Side-Chain Choices in a Minibinder Against an Fe/B12 Periplasmic-Binding Domain

A helical histidine, set beside a proline and flanked by acidic residues, marked the binding site on the target, an Fe/B12 periplasmic-binding domain-containing protein. A 91-residue minibinder was varied against this site, and each mutant was compared with the incumbent, the best design up to that point. All structures and binding outcomes here were computed, and none was measured.

Target sequence: MAIYTPGPFRLVTVNNAPERAKYVIGRVIDGLKDRYEIEYVGNCDGPHEVETKVMSLQPDILCCASMWTAEESEGMIETARGIRPNIKTHAIPYGLQVAKGPEAIVEHLKDQIPRLLG

Starting binder: MSEEEKKVVKELKKILKRLYKELLKLIRKKGGKKNRKGIRKIVREAFKEVYKKIKEFEEKAGPEAEEDFFQLYRLLYKYYLELMKEIKKLK

Predicted complex (target, then binder):
């Protein structure tokens, strides 16, 4: 089974609540483990850490938490792409966690991450 | 939120605005293609220090101040991204 699972894909989040990010991403990775091998390699507390973290961690995926407006996420994605042009990126819709709770985030990412990885 | 916590948040907003203005001035007056990387580092380090200071104050604040500190972080992120856009425009 493991020899047919694509990966590992190295994932970094942008979230100013890193323990919350770790919990949610852990749930997503577990939910996708039969399809993808995903390694959670770090978190940026905000846009000011994105350049340094993407350079040092060389992630395959950057995921912006739902706390960021579309403009904020666009800026962070542009920064990441300037370092790794082929990085896969996803911005969780602004306010999704507030509107629908953290389980909605887990389900959203379980749906969207496979679309990024193909 | 206490009156003291309100004053701290207000003062931190003033500091962020002043920092933004001074760094924008630096970018526009002295920025160019040759020193873009150095200016980016200056901006990054300055915002790293202010972020750290804001976190220290937030950790001392009560839970009722959470929204005010969240808005303060949002202001910090906005200014940082605007400065990075200005640096990207340098020829």
């Amino acid at each position: 089974m493991a020899i047919y699972t694509p990966g590992p894909f190295r994932l970094v989040t942008v979230n100013n609540a890193p323990e919350r990010a770790k919990y949610v991403i852990g749930r997503v990775i577990d939910g996708l483990k039969d399809r993808y091998e995903i390694e959670y390699v770090g978190n940026c507390d905000g846009p000011h850490e994105v350049e340094t973290k993407v350079m040092s961690l060389q992630p395959d995926i950057l995921c912006c938490a739902s706390m960021w407006t579309a403009e904020e996420s666009e800026g962070m994605i542009e920064t990441a792409r300037g370092i790794r042009p082929n990085i896969k990126t996803h911005a969780i819709p602004y306010g999704l966690q507030v509107a629908k709770g953290p389980e909605a985030i887990v389900e959203h990412l379980k749906d969207q991450i496979p679309r990024l990885l193909g | 939120m206490s009156e003291e916590e309100k004053k701290v948040v207000k003062e931190l907003k003033k500091i962020l605005k002043r920092l933004y203005k001074e760094l924008l001035k630096l970018i526009r007056k002295k920025g160019g293609k040759k020193n873009r990387k150095g200016i980016r580092k200056i901006v990054r380090e300055a915002f790293k220090e202010v972020y750290k200071k804001i976190k220290e104050f937030e950790e001392k604040a009560g839970p009722e101040a959470e929204e005010d500190f969240f808005q303060l972080y949002r202001l910090l992120y906005k200014y940082y991204l605007e400065l990075m856009k200005e640096i990207k425009k340098l020829k």

The starting binder met the target with its second and third helices. From helix 2, Arg40 and Arg44 formed salt bridges with target Glu51, and Tyr51 lay against target Asp45 and His48. From helix 3, Tyr77, Tyr80 and Leu81 gathered around target Pro47, while Arg74 and Lys85 paired with target Glu72 and Glu71, respectively.

1. Computationally, the binder carrying tyrosine 77 to glutamine bound unfavorably compared with the incumbent. The tyrosine had hydrogen-bonded to the backbone of target Asp45 and rested on Gly46, Pro47 and Trp68; the mutant could not be placed reliably. Glutamine can still form hydrogen bonds, so the missing ring was the likelier cause.

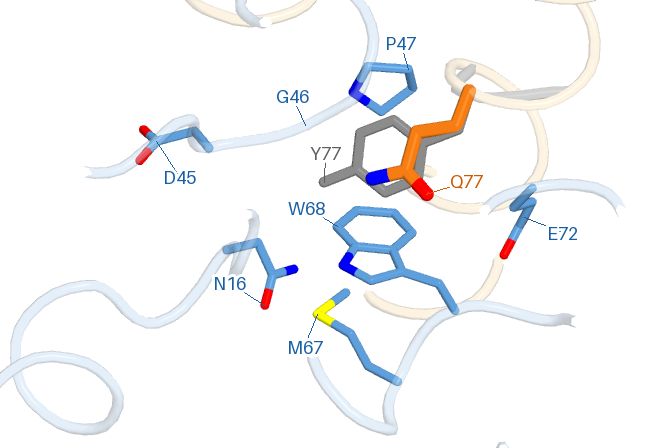
Binder tyrosine 77 (gray) to glutamine (orange), overlaid on the earlier pose, with target residues including Asp45, Pro47 and Trp68 in blue. Dashes in these pictures mark polar contacts in a single prediction; the text counts only contacts that most of the models share.

2. Model output for tyrosine 51 to glycine with tyrosine 80 to alanine showed impaired binding. Binder Tyr51 had hydrogen-bonded to target Asp45, Tyr80 had covered target Pro47, and both had touched target His48. No dependable complex remained. Lost aromatic surface or glycine's tendency to loosen helices could have been responsible.

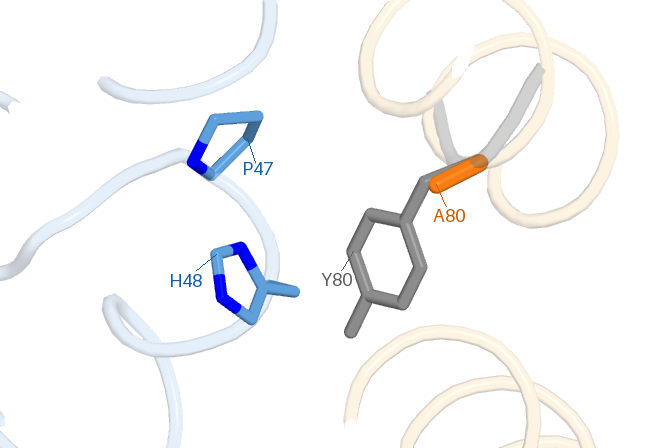
Binder tyrosine 80 to alanine, overlaid on the earlier pose, with target Pro47 and His48.

3. Upon mutation of tyrosine 77 to methionine, the complex was predicted to form less readily, and its geometry became uncertain. Methionine is hydrophobic but has neither a flat face for target Pro47 and Trp68 nor a hydroxyl for the Asp45 backbone. Hydrophobicity alone apparently did not suffice.

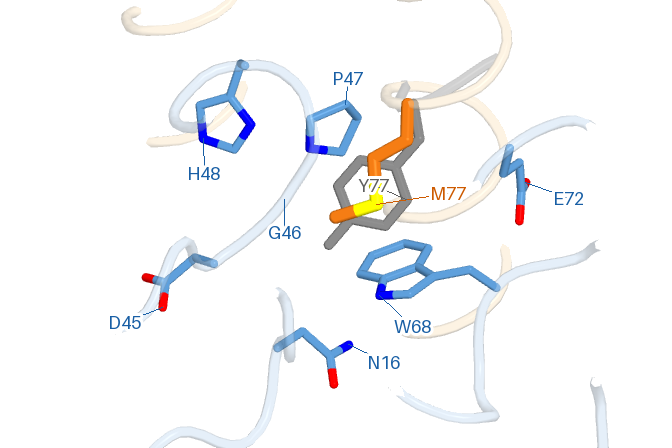
Binder tyrosine 77 to methionine, near target Asp45, Gly46, Pro47 and Trp68.

4. In the leucine 76 to glutamine mutant, modelled recognition of the target was poorer. The leucine had only grazed target His48, yet the mutant had no well-defined binding position. So faint a contact explained little, although a polar amide may have disturbed local packing.

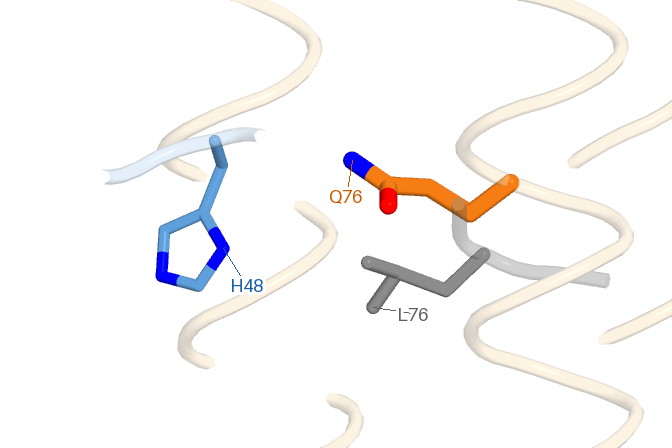
Binder leucine 76 to glutamine, beside target His48.

5. The binder carrying arginine 44 to methionine and tyrosine 51 to phenylalanine was computed to bind less favorably than the incumbent. The mutations removed the charge that had paired with target Glu51 and the hydroxyl available to target Asp45, and no convincing arrangement emerged. Either loss could have mattered.

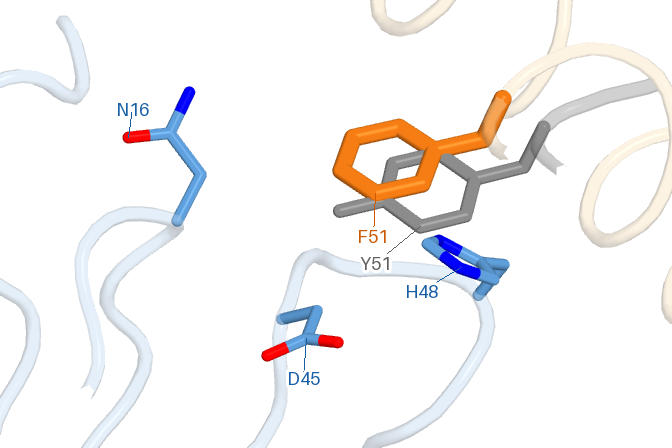
Binder tyrosine 51 to phenylalanine, with target Asn16, Asp45 and His48.

6. For tyrosine 73 to phenylalanine with tyrosine 80 to methionine, the model indicated impaired binding. Binder Tyr73 had merely brushed target Asn16, whereas Tyr80 had lain against target Pro47 and His48. The mutant's placement was unresolved. Loss of the ring at position 80 seemed the stronger suspect, but neither mutation was tested alone.

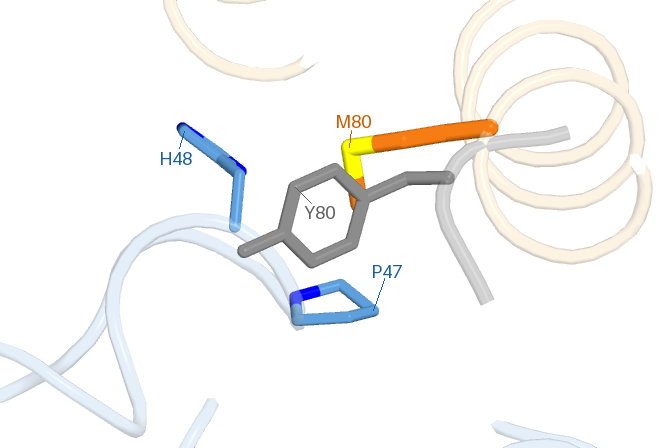
Binder tyrosine 80 to methionine, with target Pro47 and His48.

7. Upon mutation of phenylalanine 70 to glutamate, the predicted complex formed far more readily. The phenylalanine had scarcely reached target Asn16 and Met67. Glutamate hydrogen-bonded to Asn16, and binder Leu76 now settled against target His48. A carboxylate able to accept a hydrogen bond probably suited this polar spot better than a poorly engaged ring. This mutant became the incumbent.

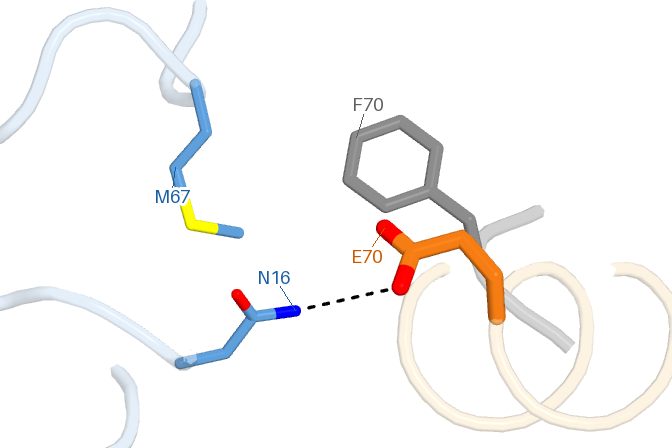
Binder phenylalanine 70 to glutamate, with target Asn16 and Met67.

8. In the mutant combining tyrosine 51 to phenylalanine with glutamate 70 to asparagine, predicted recognition was far poorer. The replaced residues had hydrogen-bonded to target Asp45 and Asn16, respectively, and without them no trustworthy pose was found. Phenylalanine lacks the hydroxyl, and the shorter, neutral asparagine may have failed to reach its partner.

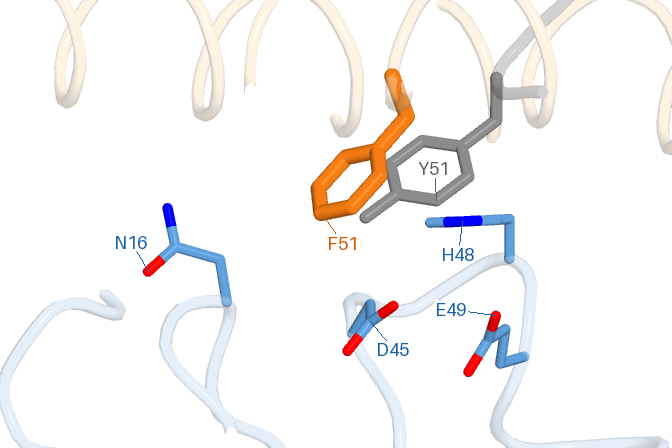
Binder tyrosine 51 to phenylalanine, with target Asn16, Asp45, His48 and Glu49.

9. Computationally, the binder carrying tyrosine 51 to leucine and leucine 81 to isoleucine bound far less favorably than the incumbent. Binder Tyr51 had engaged target Asp45 and His48, and Leu81 had fitted among target Pro47, Glu72 and Gly75. New contacts could not be assigned. The lost phenol, isoleucine's branching close to the backbone, or both may have spoiled the fit.

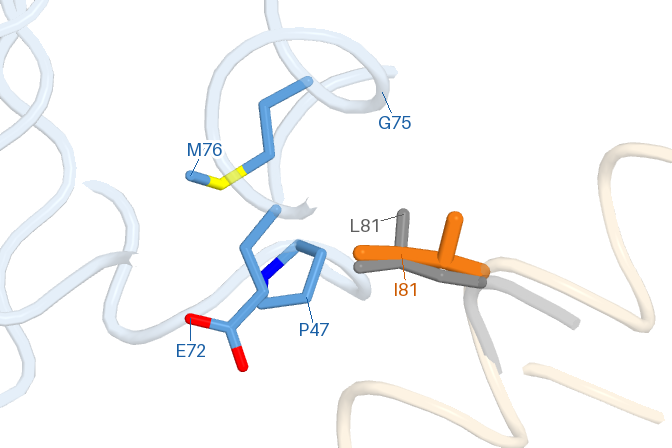
Binder leucine 81 to isoleucine, with target Pro47, Glu72, Gly75 and Met76.

10. Model output for leucine 76 to glutamine, now in the binder containing Glu70, showed severely impaired binding. Here the leucine had packed against target His48, and its replacement again left the pose in doubt. A flexible amide was presumably a poor surface for the histidine ring.

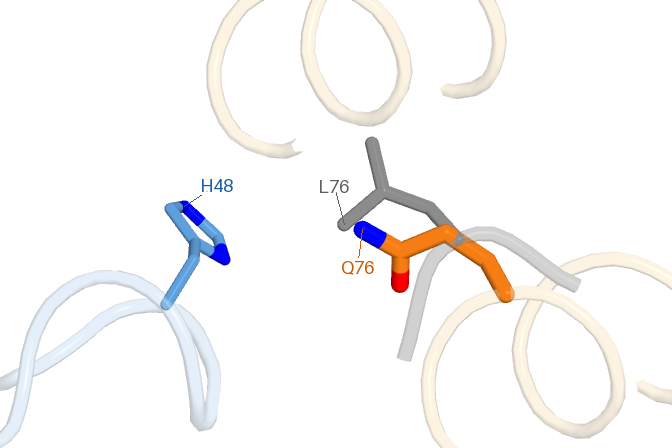
Binder leucine 76 to glutamine, next to target His48.

11. Upon mutation of arginine 40 to lysine and tyrosine 80 to arginine, the complex was expected to form far less readily. No reliable docking remained. Lysine kept the charge that had paired with target Glu51 but shortened its reach, while arginine put a charge where a ring had covered target Pro47 and His48. Their effects could not be separated.

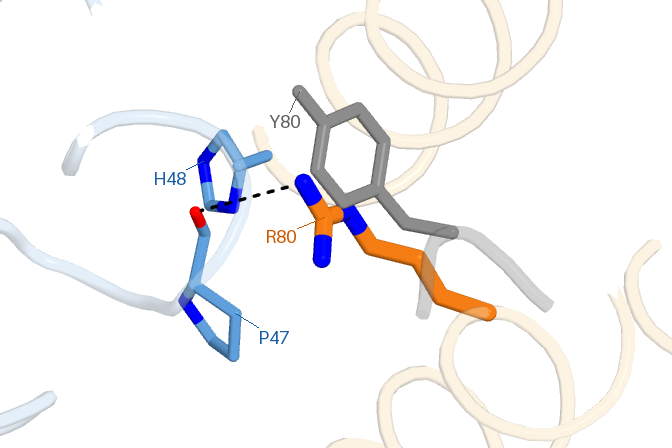
Binder tyrosine 80 to arginine, with target Pro47 and His48.

12. In the mutant with leucine 72 to valine and leucine 76 to histidine, computed recognition was better. Binder position 72 made no lasting target contact in either form, and His76 packed against target His48 as leucine had. Elsewhere, binder Arg44 gained contact with target Thr52, and binder Tyr77 hydrogen-bonded to target Asn16 and touched Met67, although binder Tyr51 lost its hydrogen bond to target Asp45. Histidine's flat ring may have provided packing that glutamine could not, but the valine might also have contributed. Both mutations were carried forward.

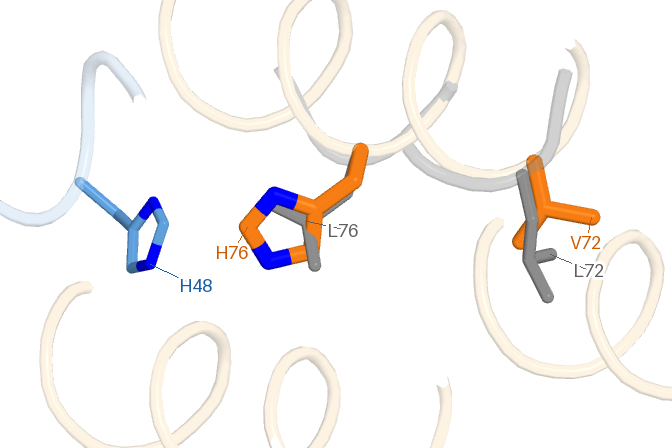
Binder leucine 76 to histidine and leucine 72 to valine, with target His48.

13. The binder carrying tyrosine 77 to valine was modelled as binding less favorably than the incumbent. Valine still touched target Pro47 and Trp68 and added Glu72, but gave up the Asn16 hydrogen bond and Met67 packing. Binder Arg74 lost its bond to the target Met67 backbone, and binder Leu81 left target Gly75. Binder Tyr51 regained its bond to target Asp45, evidently too little to offset valine's short reach.

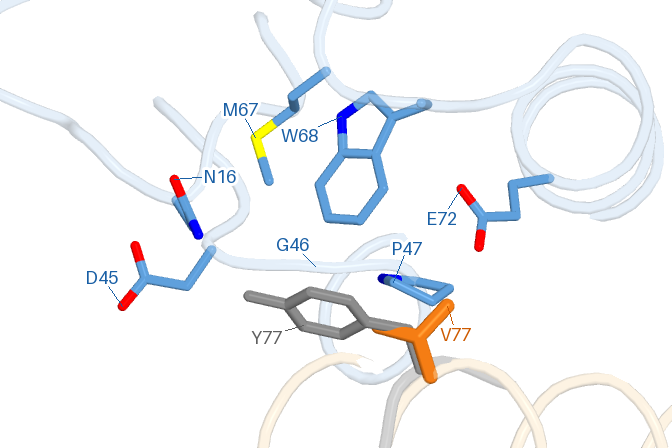
Binder tyrosine 77 to valine, near target Asn16, Pro47, Met67, Trp68 and Glu72.

14. For arginine 74 to leucine, the model returned greatly impaired binding. The arginine had hydrogen-bonded to the backbone of target Met67 and formed a salt bridge with target Glu72. A leucine side chain can do neither, which probably explained why the mutant found no settled position.

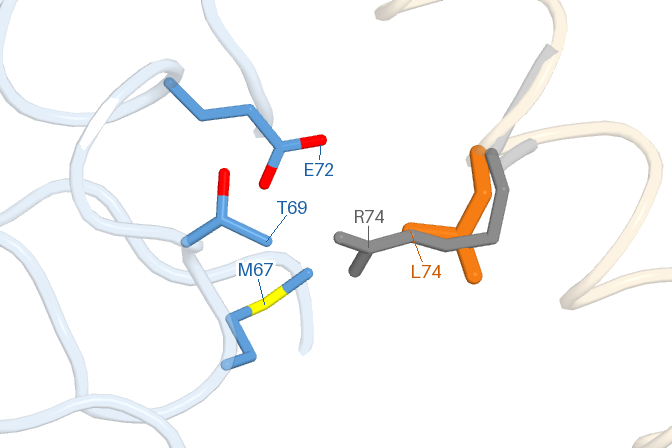
Binder arginine 74 to leucine, overlaid on the earlier pose, with target Met67, Thr69 and Glu72.

15. Upon mutation of lysine 48 to serine and tyrosine 73 to lysine, the modelled complex formed more readily. Binder position 48 only skimmed target His48, before and after. Lys73 lightly touched target Asn16, whereas the incumbent's tyrosine had held no steady contact. These marginal contacts did not explain the gain, but the hydrogen bond from binder Glu70 to target Asn16 re-emerged. Lys73, a helical turn away, may have steadied the glutamate, though neither mutation was isolated. Both were kept.

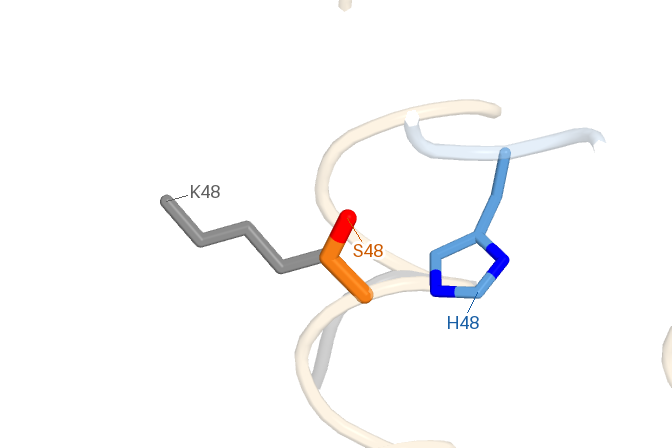
Binder lysine 48 to serine, with target His48.

16. In the lysine 85 to tyrosine mutant, predicted recognition was essentially intact. The salt bridge to target Glu71 disappeared and the tyrosine found no consistent partner, suggesting that this ion pair contributed little. The incumbent, with its lysine, was retained.

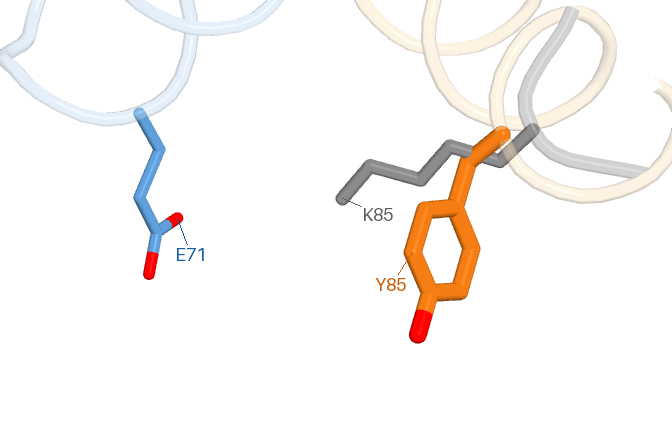
Binder lysine 85 to tyrosine, with target Glu71.

The best design was mutant 15, which was predicted to bind far better than the start, with a confidently modelled interface. It carried Ser48, Glu70, Val72, Lys73 and His76, and showed additional salt bridges from binder Lys55 to target Asp45 and from binder Lys88 to target Glu78.

Final binder: MSEEEKKVVKELKKILKRLYKELLKLIRKKGGKKNRKGIRKIVREAFSEVYKKIKEFEEKAGPEAEEDFEQVKRLHYKYYLELMKEIKKLK

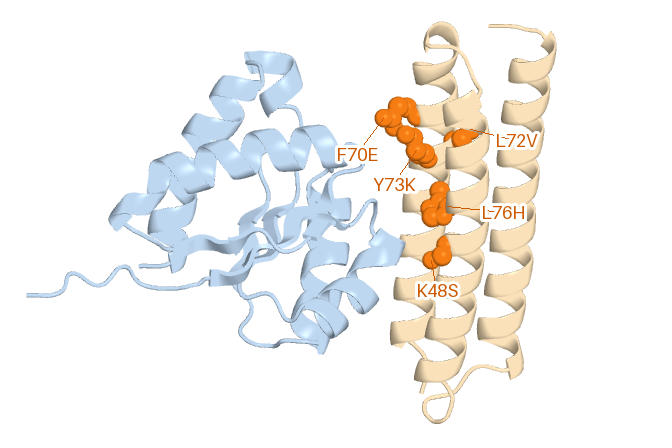
The final complex, with the target pale blue, the binder pale orange and the side chains that differ from the start as orange spheres.

Against this target, the predictions favored close packing around Pro47 and His48, supported by well-placed polar groups. The clearest preferences lay on binder helix 3: glutamate at 70 for target Asn16, arginine at 74 for target Glu72 and the Met67 backbone, and tyrosine at 77 to cover target Pro47 and Trp68 while hydrogen-bonding. Binder position 76 suited leucine or histidine against target His48. Binder Tyr51, Tyr80 and Leu81, and the arginines at 40 and 44 facing target Glu51, also appeared worth keeping, although they were changed only in pairs.

Positive charges complemented the target's acidic rim, though the one at binder position 85 seemed dispensable. The predictions disfavored phenylalanine at binder position 70, leucine at 74, glutamine at 76, and every non-aromatic replacement tried at 77.